# Antibody Fv variants against a Bradyrhizobium cold shock domain protein

The starting design is an antibody Fv set against a cold shock domain-containing protein from Bradyrhizobium. HC and LC mark its heavy and light chains, each numbered sequentially rather than by an antibody scheme.

Target sequence: MSEPVPSFNNRAPNMYTGKIKMWDSDRGFGFIKRDDGGPDAFAHIKHLSAVFRPESGPTVAFDLVIDERNGRERADAIRLA

Starting design: VH: QVQLQESGPGLVKPSETLSLTCTVSGFSISRADWHWVRQAPGKGLEWLGVIDRAGNTLYNTPFTSRLTISVDTSKNQFSLKLSSVTAADTAVYYCARADERAMDHWGQGTLVTVSS VL: EIVLTQSPDFQSVTPKEKVTITCRASQSVDKELHWYQQKPDQSPKLLIKHASDLESGIPSRFSGSGSGTDFTLTINSLEAEDAATYYCQQLLGLPYTFGQGTKLEIK

The Fv sits over the target's short I45–H47 helix and the loop that follows. HC E100, HC R101, LC H50 and LC L92 meet the helix. HC D33, CDR-H2 and LC Y96 surround target S49, A50 and V51, while HC R53 reaches target A77 and LC L94 rests on target R53. All structures here are modeled, so read every effect on binding as a prediction, not a measurement.

## Heavy-chain contacts along target I45 to V51

R to F at HC position 101, in CDR-H3, is predicted to weaken binding. The arginine lies against target I45 and K46 and hydrogen-bonds to the backbone of I45 and S49. The mutant cannot be placed reliably, perhaps because a phenyl ring has no donors for those bonds.

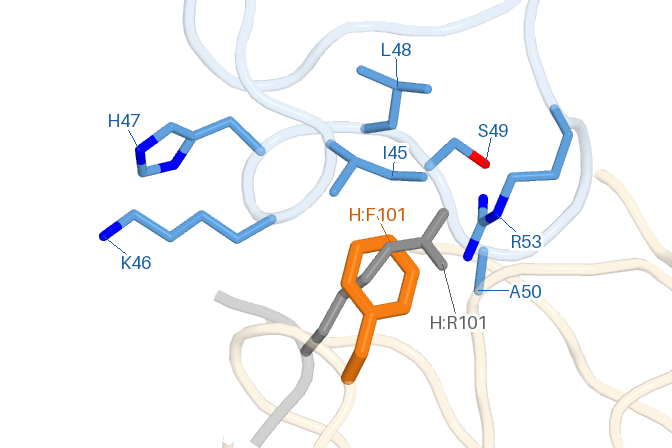
R (gray) to F (orange) at HC position 101, with target residues in blue, including I45, K46 and S49. Throughout, dashed lines are the polar contacts of just the one model drawn; the text counts only contacts that most of the models share.

The mutant with L to F at HC position 58 is expected to be less able to bind. Leucine in this CDR-H2 position rests against target V51. Phenylalanine gives no dependable pose, suggesting that the rigid ring is too bulky here.

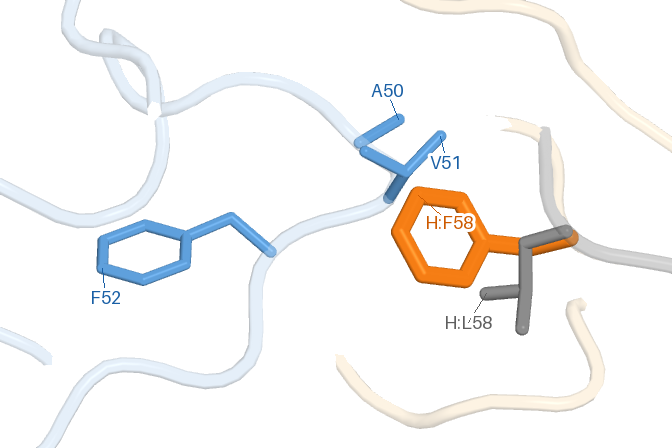
L to F at HC position 58, laid onto the earlier pose beside target A50, V51 and F52.

L to G at HC position 58 looks neither better nor worse than the running best in the model. Glycine only grazes target V51 and the pose shifts, costing HC R101 its bond to the target I45 backbone and LC L94 its contact with target R53. The contacts do not explain why these losses are tolerated.

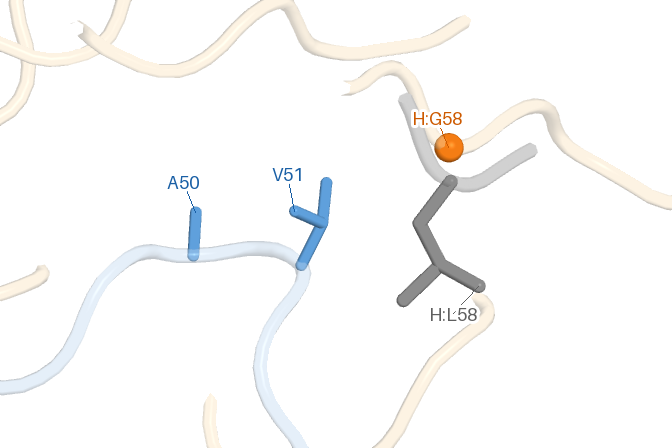
L to G at HC position 58, with target A50 and V51.

If D to I is introduced at HC position 33, binding is predicted to weaken. This CDR-H1 aspartate touches target A50 and hydrogen-bonds to its backbone. Isoleucine cannot make that bond and branches close to the main chain, either of which may explain the mutant's uncertain placement.

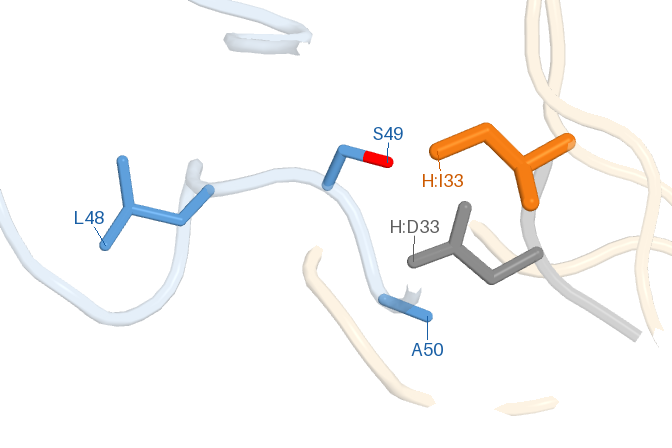
D to I at HC position 33, with target L48, S49 and A50.

N to S at HC position 56, in CDR-H2, leaves predicted binding as is. Serine keeps the contact with target V51, although HC E100 comes away from target K46. Either small polar residue seems to serve.

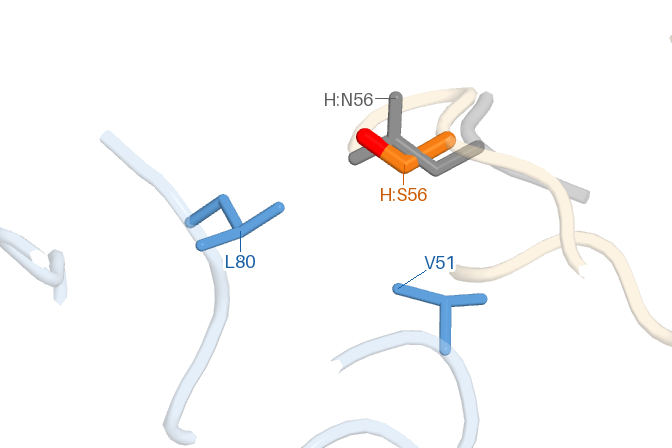
N to S at HC position 56, with target V51 and L80.

## Around CDR-H1 and the CDR3 loops

The mutant with G to L at HC position 26 is expected to be just as able to bind. Neither residue keeps a stable contact with the target, so the added bulk in CDR-H1 probably has little to act on.

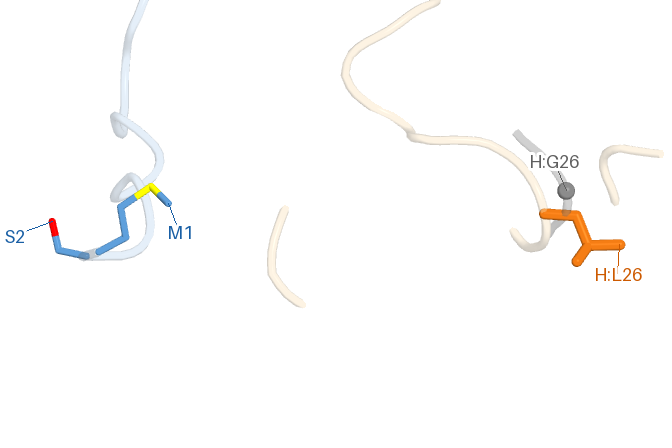
G to L at HC position 26, with target M1 and S2.

E to G at HC position 100 looks level with the running best in predicted binding. Glutamate lies against target K46 and H47 and hydrogen-bonds to H47, whereas glycine merely brushes K46 and L48. The pose moves, and packing is lost between HC V50 and target A50, HC R101 and target K46, and LC L92 and target I45. Why this costs so little is unclear.

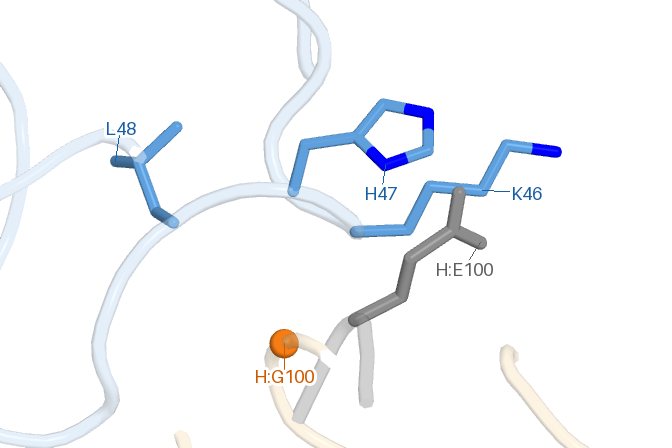
E to G at HC position 100, with the old binder laid onto the new pose beside target K46, H47 and L48.

If G to Y at HC position 26 and Y to F at LC position 96 are introduced together, binding is expected to stay about the same. HC position 26 still has no lasting contact. LC F96 stays against target A50 but lacks the hydroxyl that bonds to its backbone, so that bond appears dispensable.

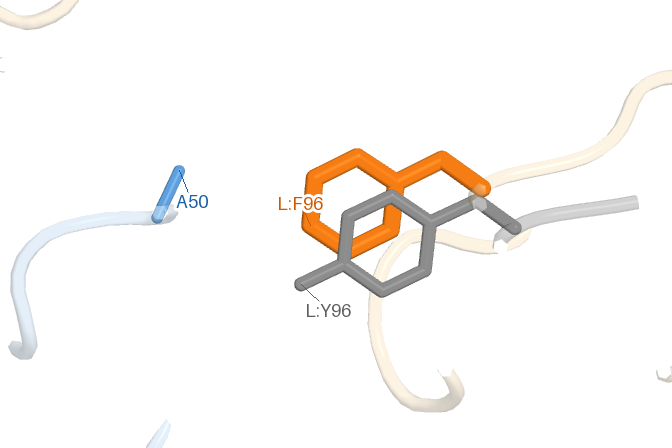
Y to F at LC position 96, with target A50.

D to L at HC position 33, combined with R to E at HC position 53, weakens predicted binding. The original residues contact target A50 and A77 respectively, and the mutant has no reliable pose. Losing the backbone bond to A50 would fit the isoleucine result, but the charge reversal may also contribute.

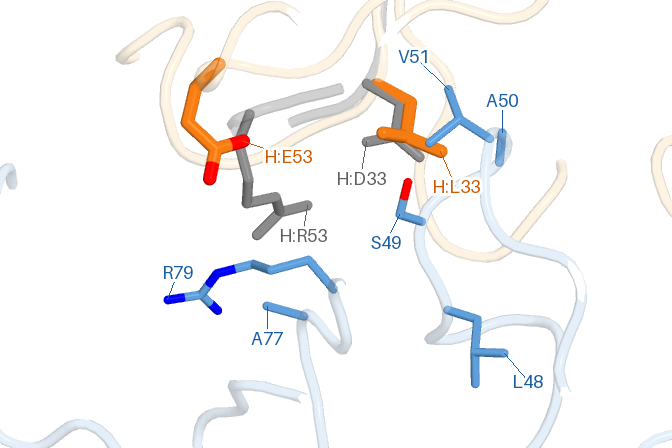
D to L at HC position 33 and R to E at HC position 53, laid onto the earlier pose near target A50, A77 and R79.

The mutant with R to S at HC position 31 is predicted to bind about as well as the running best. Neither side chain holds a contact with the target. LC D30 newly meets target R27, with no evident benefit.

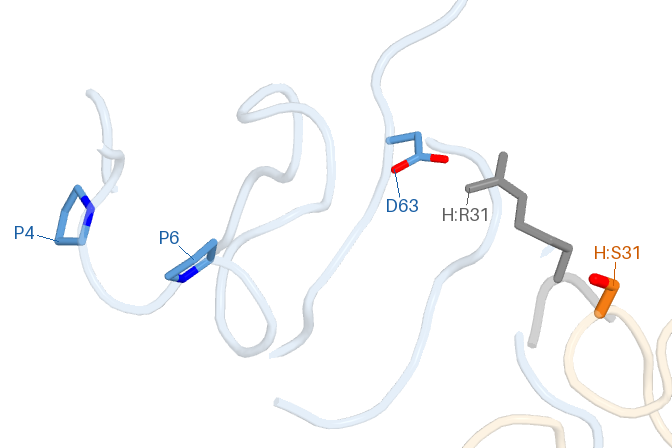
R to S at HC position 31, with target P4, P6 and D63.

## The light-chain face and the target V51 loop

The mutant with L to I at LC position 92 and G to E at LC position 93 looks no better or worse in the model. Isoleucine takes over the contact with target I45. Where glycine has no regular partner, glutamate forms a salt bridge with target R53, but LC L94 loses that same arginine, so the effects may cancel. The starting design remains the running best.

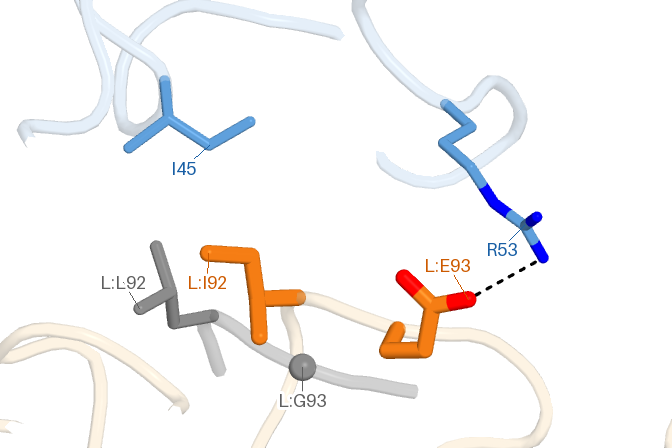
L to I at LC position 92 and G to E at LC position 93, with target I45 and R53.

If E to M is introduced at LC position 32, binding is predicted to improve. The CDR-L1 glutamate only skims target H44 and K46. Methionine settles against target I45 and K46, while LC H50 loses its contact with K46. A flexible nonpolar side chain plausibly suits the isoleucine and the hydrocarbon stem of the lysine. This mutant becomes the running best.

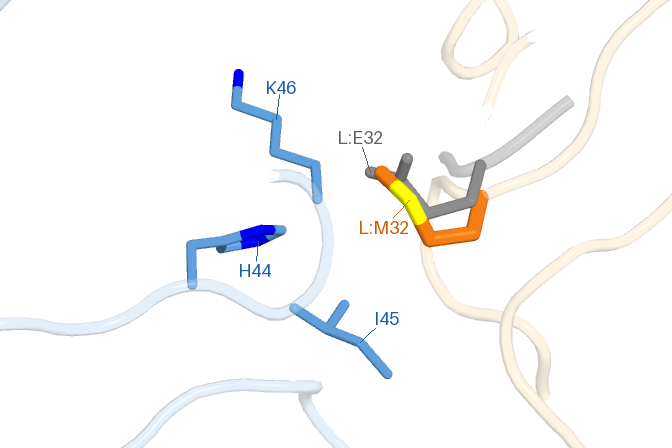
E to M at LC position 32, with target H44, I45 and K46.

L to G at HC position 58, now alongside LC M32, is predicted to weaken binding. Again glycine hardly reaches target V51, the pose shifts, and HC R101 loses its bond to the target I45 backbone. The same mutation is neutral in the starting design, so its cost seems to depend on background, for reasons the contacts do not show.

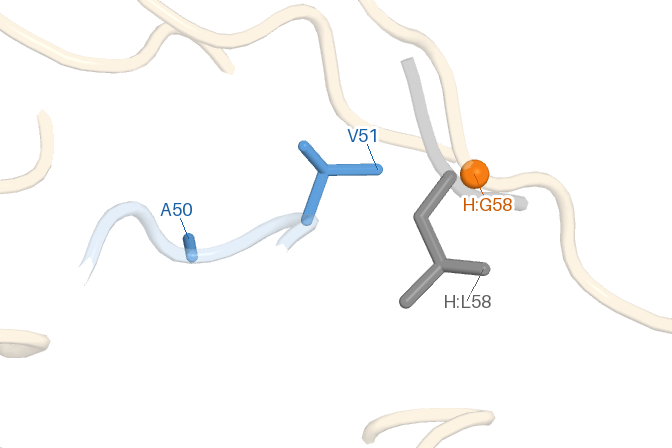
L to G at HC position 58, shown with target A50 and V51.

The mutant with G to I at LC position 93 and Y to T at LC position 96 is expected to be far better able to bind. Isoleucine adds a light touch on target R53, and threonine gives up the tyrosine's packing and backbone bond at target A50. In the shifted pose, LC L94 moves onto target A50 and V51, and HC E100 regains the bond to target H47 seen at the start. HC D33 loses its bond to target A50, HC V50 its packing there, and HC N56 its packing on target V51.

Removing the large ring may let CDR-L3 reseat against the target loop, but neither mutation is tested alone. Both carry forward in the new running best.

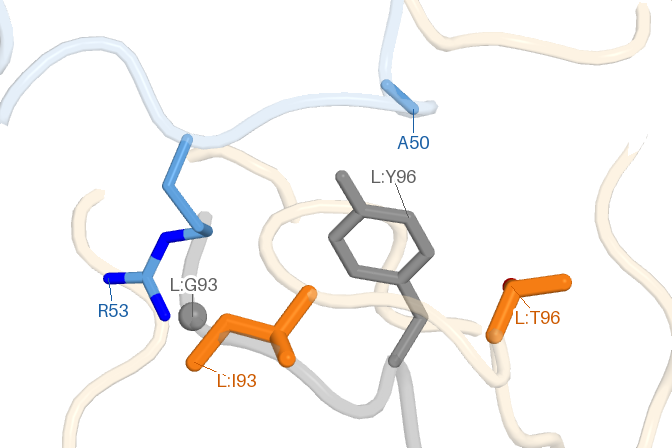
G to I at LC position 93 and Y to T at LC position 96, with target A50 and R53.

## CDR-H2 and the base of CDR-H3

The mutant with D to G at HC position 52 and N to S at HC position 56 looks, in the model, like a far worse binder than the running best. Aspartate hydrogen-bonds to target S49 and presses against S49 and V51, which glycine scarcely reaches. Serine engages target V51 more fully than the asparagine, but HC L58 loses V51 and LC M32 loses target I45. A new salt bridge from HC R31 to target D63 and new contacts from HC D33 to target S49 do not compensate. The aspartate's loss is the likelier cause, although the serine's neutral result comes from a different background.

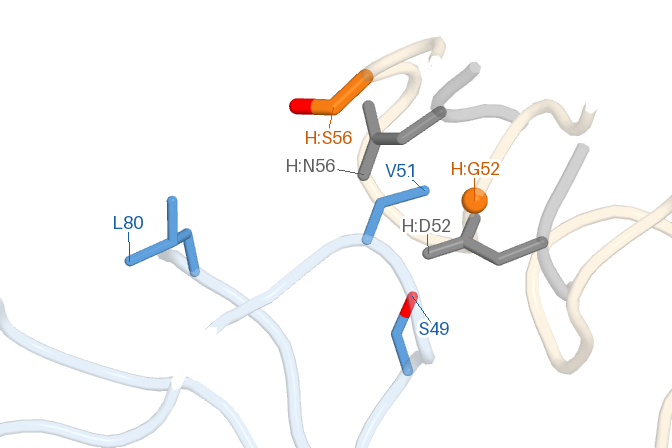
D to G at HC position 52 and N to S at HC position 56, with target S49, V51 and L80.

If M to F is introduced at HC position 103, binding is expected to improve. Neither residue makes a lasting target contact, so the interface offers no direct explanation. The ring may brace CDR-H3 from within the Fv. The mutation is kept.

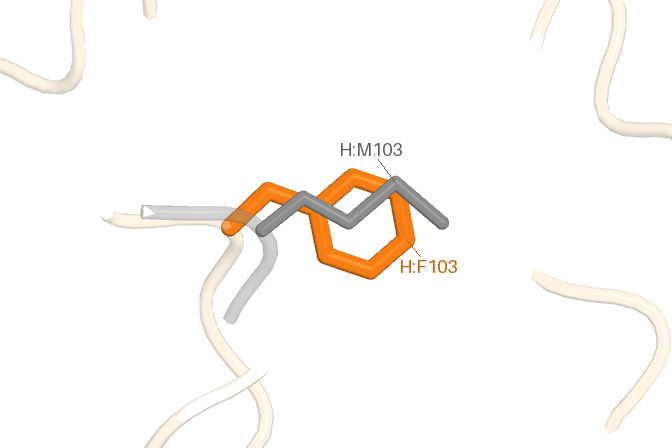
M to F at HC position 103, with no target residue close enough to be drawn.

## The whole interface

The best design overall carries LC M32, LC I93, LC T96 and HC F103. It is predicted to bind far better than the start, with a confidently modeled interface.

Final design: VH: QVQLQESGPGLVKPSETLSLTCTVSGFSISRADWHWVRQAPGKGLEWLGVIDRAGNTLYNTPFTSRLTISVDTSKNQFSLKLSSVTAADTAVYYCARADERAFDHWGQGTLVTVSS VL: EIVLTQSPDFQSVTPKEKVTITCRASQSVDKMLHWYQQKPDQSPKLLIKHASDLESGIPSRFSGSGSGTDFTLTINSLEAEDAATYYCQQLLILPTTFGQGTKLEIK

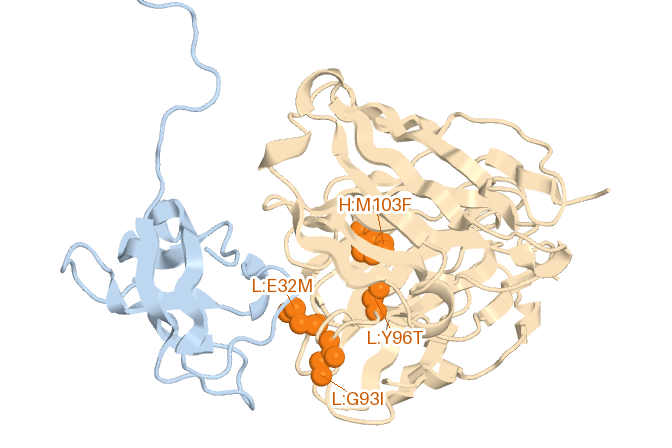
The final complex, with the target pale blue, the binder pale orange and side chains that differ from the start as orange spheres.

The predictions favor polar anchors flanked by nonpolar packing. HC R101 donates hydrogen bonds to the backbone of target I45, L48 and S49, and the short carboxylate of HC D52 bonds to target S49. Around them, nonaromatic hydrophobic side chains fit well: LC M32 on target I45 and K46, LC I93 on target R53, LC L94 on target A50 and V51, and HC L58 on target V51. HC R53 and HC A54 cover the edge at target A77 and R79. HC E100 bonds to target H47, though it is replaceable in the starting design.

The models also favor a small threonine at LC position 96 when paired with LC I93, and phenylalanine at HC position 103. They disfavor phenylalanine at HC positions 101 and 58, glycine at HC position 58 once LC M32 is present, and HC G52 paired with HC S56. Branched hydrophobic residues at HC position 33 also look unsuitable, at least in the starting pose.